# Reading a designed antibody against a HicA family toxin, mutation by mutation

The antibody covers a strongly basic face of its target, made mostly of helix. Lysine, arginine and histidine side chains dominate it, with a small patch of leucine, serine and alanine to one side and a few loop residues at the edge. The target is a type II toxin-antitoxin system HicA family toxin from Actinomycetes. HicA toxins are small proteins that typically cut RNA and are held in check by a partner antitoxin.

Structures and outcomes here are all computed; nothing has been measured, and whether any of these designs really binds is unknown.

Target sequence: MPVPSQPAHLSKHQRSTLRQIFQHPAGHNIGWRAVLSLLAAVGSAEERHDGKVAVTIGAQTEYFEPPRHKDITTQAVVNLRRMLTQTGYRADAAKPPAGSAP

Starting antibody, heavy and light variable domains: VH: QVQLVQSGAELKKPGASVKLSCKASGYTFTDSIISWVKQATGQGLEWIGEIFIEDGDTYYNEKFKGRATLTADKSTSTAYMELRSLRSEDSAVYFCARDPFYTDDTIWGTGTTVTVSS VL: DIQMTQSPSSLSASVGDRVTITCKASDHIYDELAWYQQKPGQAPRLLISGASTLHTGVPSRFSGSGTGKDYTLTISSLQPEDFATYYCQQSHRSPSTFGGGTKVEIK

Co-folded model of the target and the binder:
């Protein structure tokens, strides 16, 4: 199977979600669907048979529980921020880092 | 009140260029995206591209990328679309639309009619 | 590119009828879908954003539903002023794309 293509650009919603994840204090109105959309561009998200979602960004994989309501928890925001930071994303970055790979 | 005032109708010959304007008021221009959409008479809507006003970043529909250029002037709160090498198929109403960056409160301009005929 | 297949292309209904319009995306769009109403000679008007969020000032007879690839606009009780063409738009992946439209005609 060929290696998946990297995204060319982040959409408006993906860029705004990225900025919200990096806000301090952590945002409390960040939707799970918005996070999944961002992950489709910067990494991957795979639903497991146990209902958890395996989130991969760069070389990191962590498991998230989909929220009971539509918005992610503060802990999930902190975890996503750490994973994104380790891959080179920042609050003011609207584009993926140069040479980023899936 | 949020408004997008678009420039007046254009009559052009094939091969010419047109530069359409979209002047924004009633909101913070730099906190938004301006999109451009084509609608030929009696036809559906076709996305041309968008410009992120804050940093000037642009995305284009490949169908138009070689001929369309999106720009903005922050000092006048005006977005522009230039379409080059006009053809009869470019005859349409061209809308600009404003999307706030952090919300989904889209507002459309009233459109500019471009007619391309020999 | 993500293709949006909208159906039906036209329909006729009576005042008071329940009207359902669908859009199917060729790939997942993560609820990044808007519904617009357009009357002749006018710009499109936003009805629904985020697949299901009713835009301010839009009558509550309009609702949006769906997820993944399959999305629906419902008008619960059609009114004379709802005679228009309706479009969906995905904003998940560049280029953004619209459905082909649904013309709603009053019998």

Binder residues carry the prefix H: or L: and are numbered sequentially along each chain; residues without a prefix belong to the target. In the starting model, the heavy chain sits over Lys12, Arg15 and Arg19, using acidic side chains and the aromatics H:Phe52 and H:Phe101. The light chain covers His13, Arg33, Leu36, Ser37 and Ala40. Each trial changes two residues of the best design so far, called the parent sequence.

## 1. Aspartate H:55 to tyrosine, with tyrosine L:30 to proline

This pair is predicted to bind far worse than the parent sequence, which stays in place. In the parent, H:Asp55 in CDR-H2 forms a salt bridge with Arg15, and L:Tyr30 in CDR-L1 lies against Leu36, Ser37 and Ala40. The model cannot place the double mutant reliably, so its new contacts are unknown. A likely reason is that tyrosine has no negative charge to offer Arg15 and proline has no aromatic ring for the Leu36 patch. The trial cannot say which loss matters more.

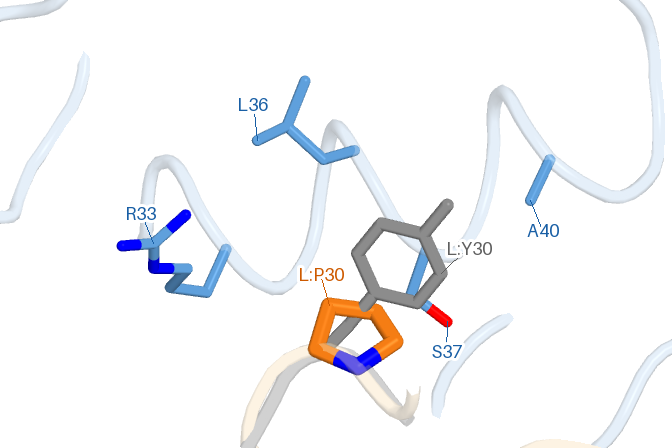
Tyrosine L:30 to proline, laid onto the earlier design's pose, with the old side chain gray, the new one orange, and target residues Arg33, Leu36, Ser37 and Ala40 blue. Throughout, dashed lines are the polar contacts of just the one model drawn; only those that persist from model to model count as bonds in the text.

## 2. Proline H:100 to aspartate, with phenylalanine H:101 to tyrosine

The double mutant ranks level with the parent sequence, so neither mutation is carried forward. Both residues sit in CDR-H3. H:Tyr101 keeps the old packing against Arg15, Ser16 and Arg19, and its backbone gains a hydrogen bond to Ser16. H:Asp100 loses the backbone hydrogen bond that H:Pro100 makes to Lys12 and finds no stable partner. Nearby, H:Thr103 and H:Asp104 also lose their polar contacts with Lys12 and His13. Those losses look larger than the gain, so the contacts alone don't explain the tie.

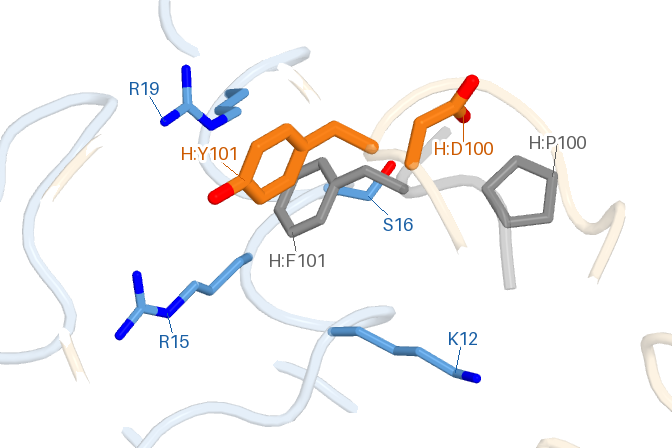
Phenylalanine H:101 to tyrosine and proline H:100 to aspartate, near target residues Lys12, Arg15, Ser16 and Arg19.

## 3. Phenylalanine H:52 to asparagine, with histidine L:92 to tyrosine

Expected to hurt badly, this pair is dropped and the parent sequence stands. H:Phe52, in CDR-H2, packs over Lys12 and Arg15. L:His92, in CDR-L3, touches Ser37, hydrogen-bonds to it, and makes a backbone hydrogen bond to Gln14. No dependable pose emerges for the mutant. Asparagine is small and polar, so it probably cannot replace the broad ring over Lys12 and Arg15; the share owed to L:Tyr92 stays open.

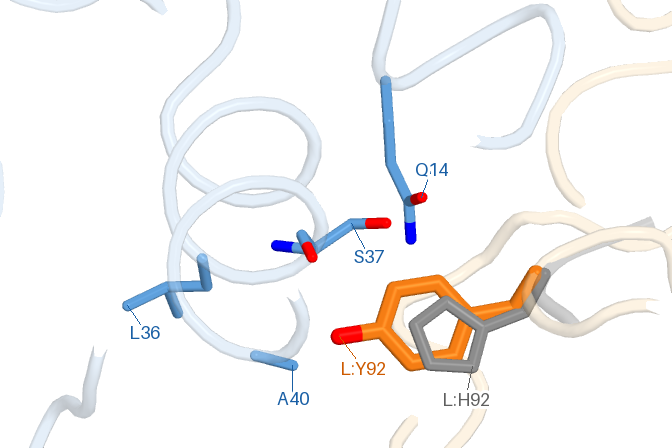
Histidine L:92 to tyrosine, laid onto the earlier design's pose, near target residues Gln14, Leu36, Ser37 and Ala40.

## 4. Tyrosine H:59 to leucine, with aspartate H:104 to asparagine

The combination scores far below the parent sequence and is not kept. H:Tyr59, in CDR-H2, packs on His9, and its side chain hydrogen-bonds to the backbone of Leu10. H:Asp104, in CDR-H3, forms a salt bridge with Lys12 and also contacts His13. The mutant's own contacts cannot be read with any trust. Asparagine is uncharged, so losing the salt bridge to Lys12 may be part of the cost, but leucine also gives up a hydrogen bond and the two effects are not separated.

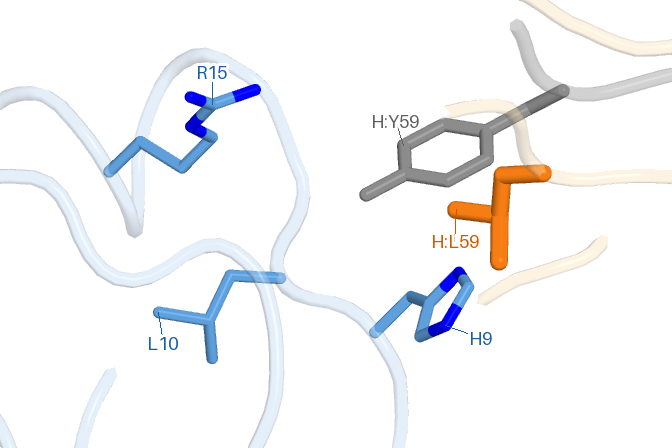
Tyrosine H:59 to leucine, near target residues His9, Leu10 and Arg15.

## 5. Isoleucine H:33 to alanine, with aspartate H:57 to lysine

Here too the prediction is much worse binding, and the parent sequence is unchanged. H:Ile33, in CDR-H1, rests on Lys12, while H:Asp57, in CDR-H2, forms salt bridges with Arg15 and Lys95. The modelled complex is too uncertain to show what replaces them. Putting a lysine where an aspartate faced two positive residues plausibly turns attraction into repulsion. Alanine also shortens the contact with Lys12, so the blame may be shared.

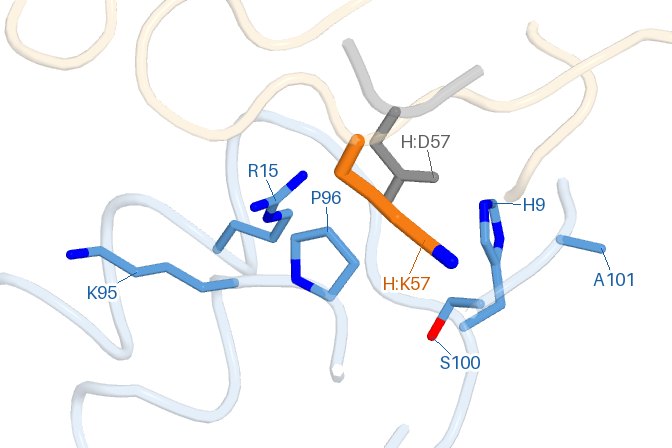
Aspartate H:57 to lysine, near target residues His9, Arg15, Lys95, Pro96, Ser100 and Ala101.

## 6. Tyrosine H:59 to threonine, with tyrosine H:102 to asparagine

This double mutant ranks far lower than the parent sequence, and neither mutation is retained. H:Tyr59 supplies the His9 packing and the hydrogen bond to the Leu10 backbone; H:Tyr102, in CDR-H3, packs on Arg19 and Gln20. The variant has no trustworthy placement. Two aromatic rings give way to small polar side chains, and the lost contact area is a reasonable, though unproven, explanation. Which ring counts for more is not resolved.

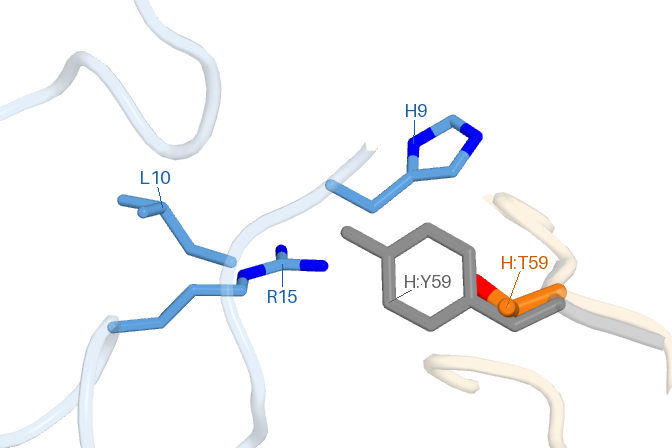
Tyrosine H:59 to threonine, laid onto the earlier design's pose, near target residues His9, Leu10 and Arg15.

## 7. Tyrosine H:59 to leucine, with aspartate L:31 to tyrosine

The pair is predicted to bind better than the parent sequence, and both mutations are carried forward. H:Leu59 still packs on His9 but drops the hydrogen bond to Leu10. In CDR-L1, L:Asp31 had both packed on Arg33 and paired with its charge; L:Tyr31 keeps only the packing. Elsewhere, H:Asp57 and L:Glu32 gain hydrogen bonds to His9 and His13, and H:Phe101 reaches Lys12. An aromatic ring can stack well on arginine, which may offset the lost salt bridge, but the credit cannot be assigned to one mutation. Leucine H:59 was also present in trial 4, so it is not ruinous in every setting.

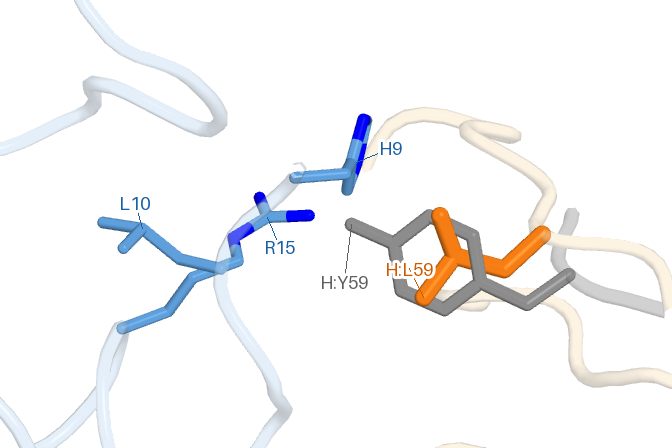
Tyrosine H:59 to leucine, near target residues His9, Leu10 and Arg15.

## 8. Phenylalanine H:52 to leucine, with glutamate L:32 to aspartate

Against the new parent sequence, this variant scores far below, so the parent remains. H:Phe52 covers Lys12 and Arg15. L:Glu32, in CDR-L1, packs on and hydrogen-bonds to both His13 and Ser37. The mutant interface is not modelled with confidence. Both replacements are conservative but smaller: leucine lacks the ring, and aspartate is shorter than glutamate. Lost reach is a plausible cause, at either position or both.

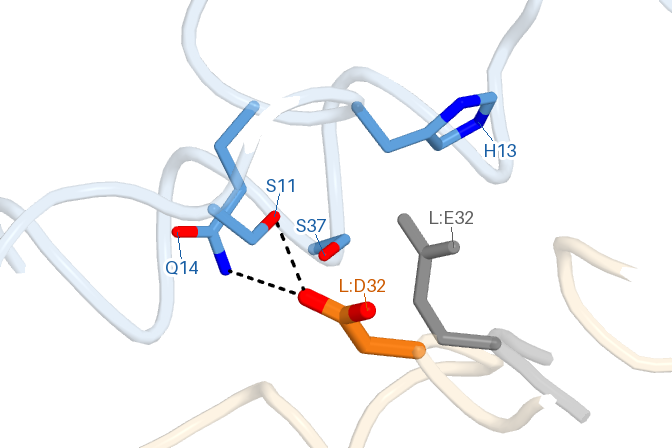
Glutamate L:32 to aspartate, near target residues Ser11, His13, Gln14 and Ser37.

## 9. Glutamate H:54 to aspartate, with aspartate H:57 to glycine

A large predicted loss follows, and the parent sequence is kept. Both positions lie in CDR-H2: H:Glu54 forms a salt bridge with Arg19, and H:Asp57 forms one with Arg15 plus a hydrogen bond to His9. What the variant does instead cannot be judged from its unreliable pose. Glycine has no side chain with which to hold Arg15 or His9, which probably contributes. The shorter acid at H:54 may add to the damage.

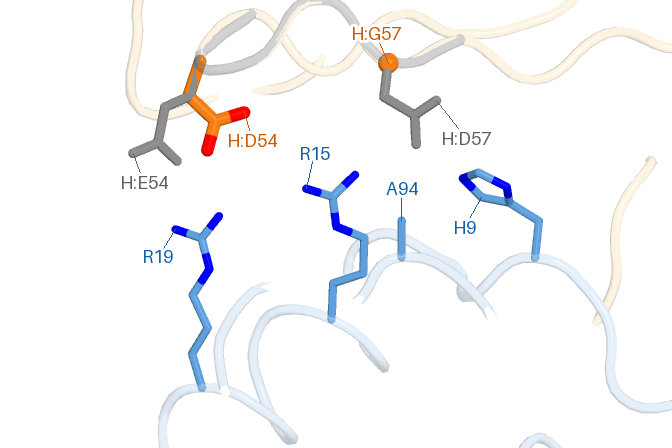
Aspartate H:57 to glycine and glutamate H:54 to aspartate, laid onto the earlier design's pose, near target residues His9, Arg15, Arg19 and Ala94.

## 10. Phenylalanine H:101 to tyrosine, with serine L:52 to arginine

This pair is expected to hurt severely and is discarded. H:Phe101 packs across Lys12, Arg15, Ser16 and Arg19, with a backbone hydrogen bond to Ser16. L:Ser52, in CDR-L2, hydrogen-bonds to Arg33. The mutant's placement is unsettled. Tyrosine H:101 was part of the level result in trial 2, so suspicion leans toward L:Arg52, whose positive charge would face the positive Arg33. The parent has changed since then, so this remains an inference.

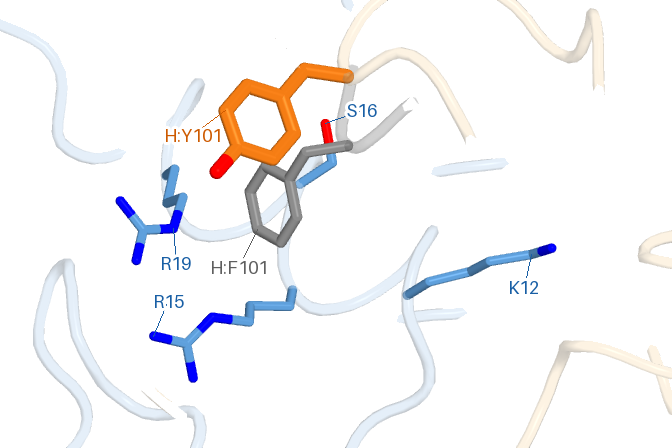
Phenylalanine H:101 to tyrosine, near target residues Lys12, Arg15, Ser16 and Arg19.

## 11. Tyrosine H:102 to aspartate, with tyrosine L:31 to aspartate

The double mutant ranks far below the parent sequence, which is retained. H:Tyr102 now packs on Ser16 and Gln20, and L:Tyr31 packs on Arg33. No firm new contacts can be listed. The mutations remove two aromatic surfaces, and at L:31 they restore the starting aspartate. Charge opposite Arg33 evidently doesn't rescue the pair, which suggests that lost ring packing matters, though the two sites are not tested apart.

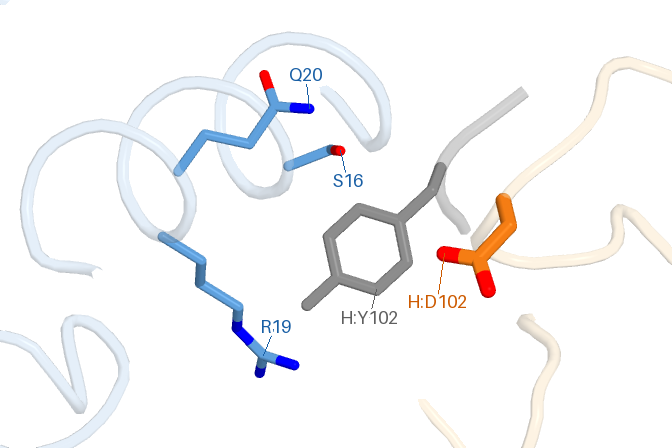
Tyrosine H:102 to aspartate, near target residues Ser16, Arg19 and Gln20.

## 12. Glutamate H:50 to aspartate, with glutamate L:32 to threonine

Predicted binding is again far worse, and the parent sequence continues. H:Glu50, in CDR-H2, makes only slight contact with Lys12, whereas L:Glu32 packs on and hydrogen-bonds to His13 and Ser37. The model offers no solid view of the replacements. Threonine is shorter and uncharged, so the loss of L:Glu32 is the likelier problem, but the pairing leaves some doubt.

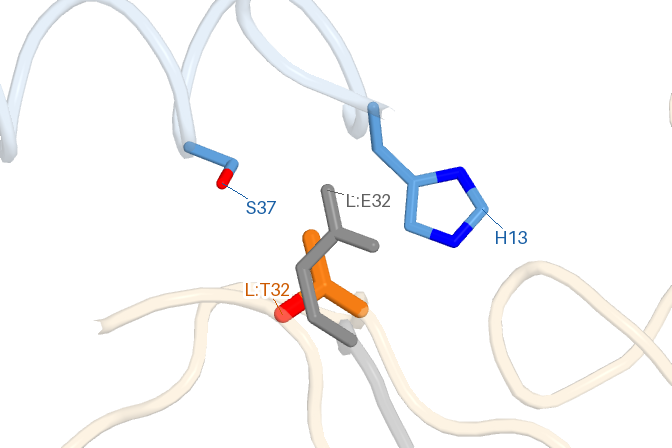
Glutamate L:32 to threonine, near target residues His13 and Ser37.

## 13. Phenylalanine H:52 to tryptophan, with aspartate H:57 to leucine

The variant scores far below the parent sequence, so neither change is adopted. This time its contacts are readable. H:Trp52 keeps the packing on Lys12 and Arg15 and adds Ser11. H:Leu57 packs on His9 but loses the hydrogen bond to it and the salt bridge to Arg15. L:Glu32 shifts a hydrogen bond from His13 to Ser11 and no longer packs on Ser37. Uncharged leucine cannot pair with Arg15, a probable part of the cost; the added tryptophan contact does not make up for it.

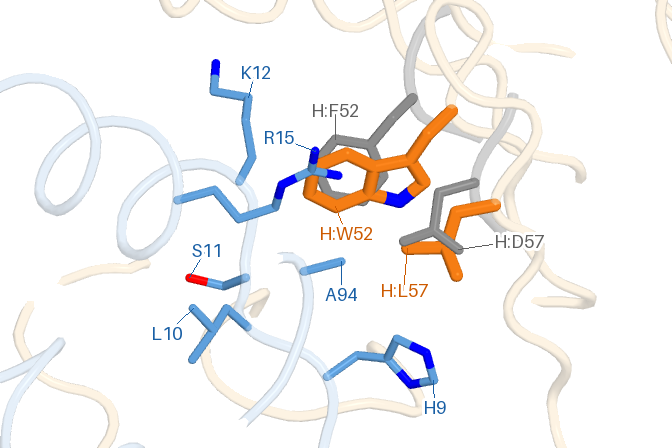
Phenylalanine H:52 to tryptophan and aspartate H:57 to leucine, near target residues His9, Leu10, Ser11, Lys12, Arg15 and Ala94.

## 14. Leucine H:59 to tyrosine, with serine L:94 to proline

This combination ranks higher than the parent sequence and becomes the new parent. H:Tyr59 returns to the starting residue and packs on His9, as leucine did. In CDR-L3, L:Ser94 had no lasting contact; L:Pro94 packs on His9 and Ser11. Some contacts disappear: H:Asp57 to His9, and H:Phe101 to Lys12 and to Ser16 through its backbone. Proline's added nonpolar surface may help, but the gain belongs to the pair.

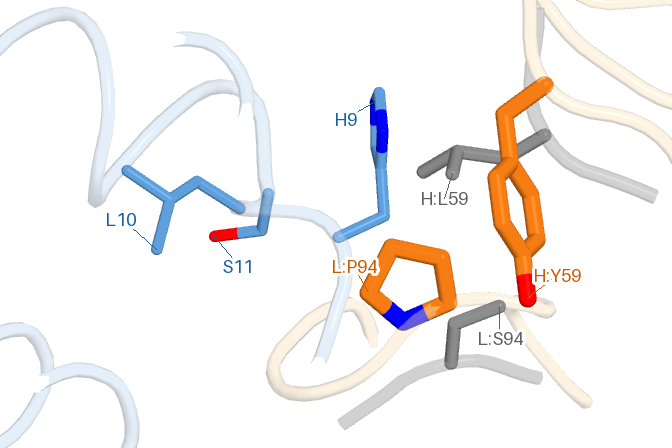
Leucine H:59 to tyrosine and serine L:94 to proline, near target residues His9, Leu10 and Ser11.

## 15. Phenylalanine H:101 to leucine, with tyrosine L:30 to serine

Much weaker binding is predicted, and the parent sequence stays. H:Phe101 packs on Arg15, Ser16 and Arg19; L:Tyr30 covers Leu36, Ser37 and Ala40. The mutant cannot be positioned with assurance. Each mutation removes an aromatic ring, and serine leaves very little side chain for the Leu36 patch. Reduced packing fits the result, without showing which site dominates.

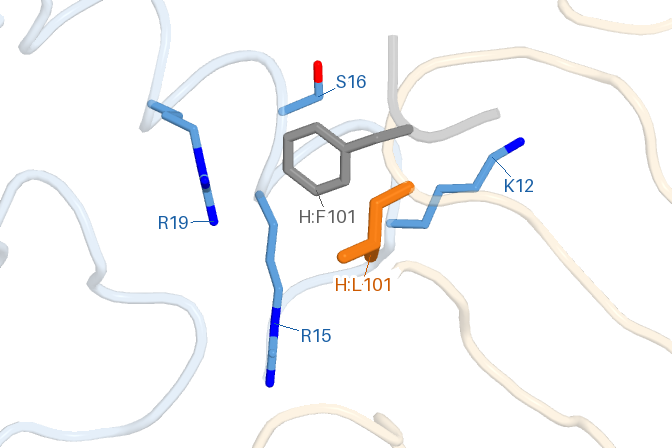
Phenylalanine H:101 to leucine, near target residues Lys12, Arg15, Ser16 and Arg19.

## 16. Aspartate H:99 to serine, with tyrosine L:31 to tryptophan

The pair is expected to help, scoring above the parent sequence, and both mutations are kept. H:99, in CDR-H3, makes only marginal contact with Lys12 before and after. L:Trp31 keeps the packing on Arg33 and extends it to Leu36. H:Tyr102 gains a hydrogen bond to Gln23, while L:Pro94 loses its contact with His9. Tryptophan's larger aromatic surface is the most visible candidate for the gain, though serine's contribution is not isolated.

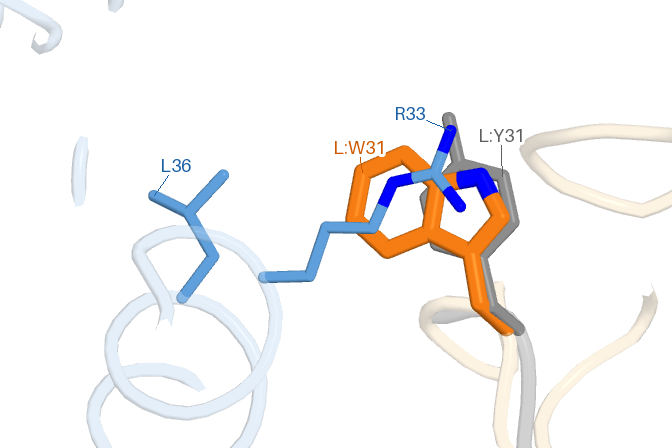
Tyrosine L:31 to tryptophan, near target residues Arg33 and Leu36.

## 17. Phenylalanine H:52 to glutamate, with phenylalanine H:101 to glutamine

This variant is predicted to bind worse than the parent sequence, which is retained. H:Glu52 forms salt bridges with Arg15 and Arg19, but those from H:Glu54, H:Asp55 and H:Asp57 vanish. H:Glu50 picks up Arg15, H:Tyr59 packs on it, and H:Ser99 hydrogen-bonds to Lys12. H:Gln101 only grazes Ser16 and Arg19. The new acid appears to compete for arginines already paired, while two aromatic surfaces are lost.

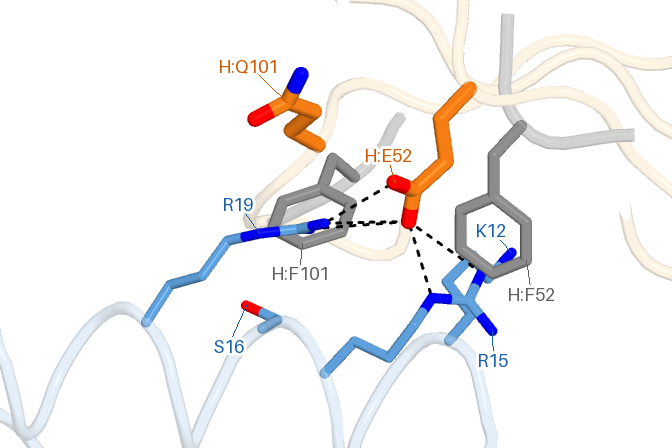
Phenylalanine H:101 to glutamine and phenylalanine H:52 to glutamate, near target residues Lys12, Arg15, Ser16 and Arg19.

## The best design and what this target wants

The best design is the one from trial 16, predicted to bind far better than the start. It differs by serine at H:99, tryptophan at L:31 and proline at L:94.

Final antibody, heavy and light variable domains: VH: QVQLVQSGAELKKPGASVKLSCKASGYTFTDSIISWVKQATGQGLEWIGEIFIEDGDTYYNEKFKGRATLTADKSTSTAYMELRSLRSEDSAVYFCARSPFYTDDTIWGTGTTVTVSS VL: DIQMTQSPSSLSASVGDRVTITCKASDHIYWELAWYQQKPGQAPRLLISGASTLHTGVPSRFSGSGTGKDYTLTISSLQPEDFATYYCQQSHRPPSTFGGGTKVEIK

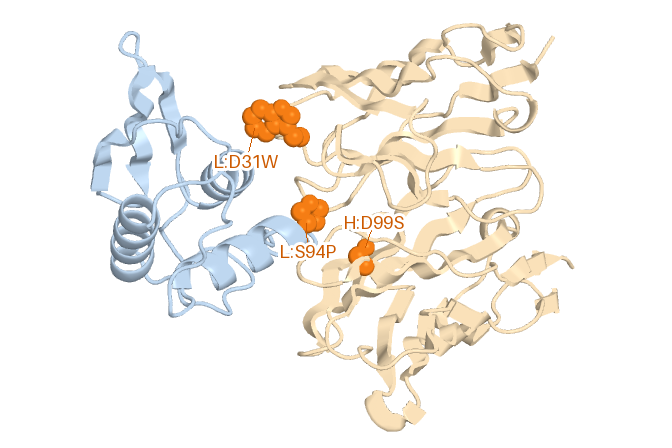
The whole final complex, with the target pale blue, the binder pale orange, and the side chains that differ from the start shown as orange spheres.

The predictions favor a binder that answers this basic face with both negative charge and aromatic surface. In CDR-H2, acids at H:54, H:55 and H:57 hold Arg19 and Arg15; every replacement tried there sits in a losing pair. H:Phe52 belongs over Lys12 and Arg15, since asparagine, leucine, tryptophan and glutamate all appear in losing pairs. H:Phe101 also looks best left aromatic: tyrosine drew level once, while leucine and glutamine came with losses. H:59 is more forgiving, as both tyrosine and leucine occur in improved designs.

On the light chain, L:31 favors a large aromatic on Arg33, and tryptophan also reaches Leu36. L:Tyr30 suits the Leu36, Ser37 and Ala40 patch, L:Glu32 suits His13 and Ser37, and proline at L:94 adds contact near Ser11. The things to avoid are positive charge facing the target's arginines and lysines, small side chains in place of the packed rings, and shortened or neutralized acids. Because every trial paired two mutations, these are leanings for each position, not isolated effects.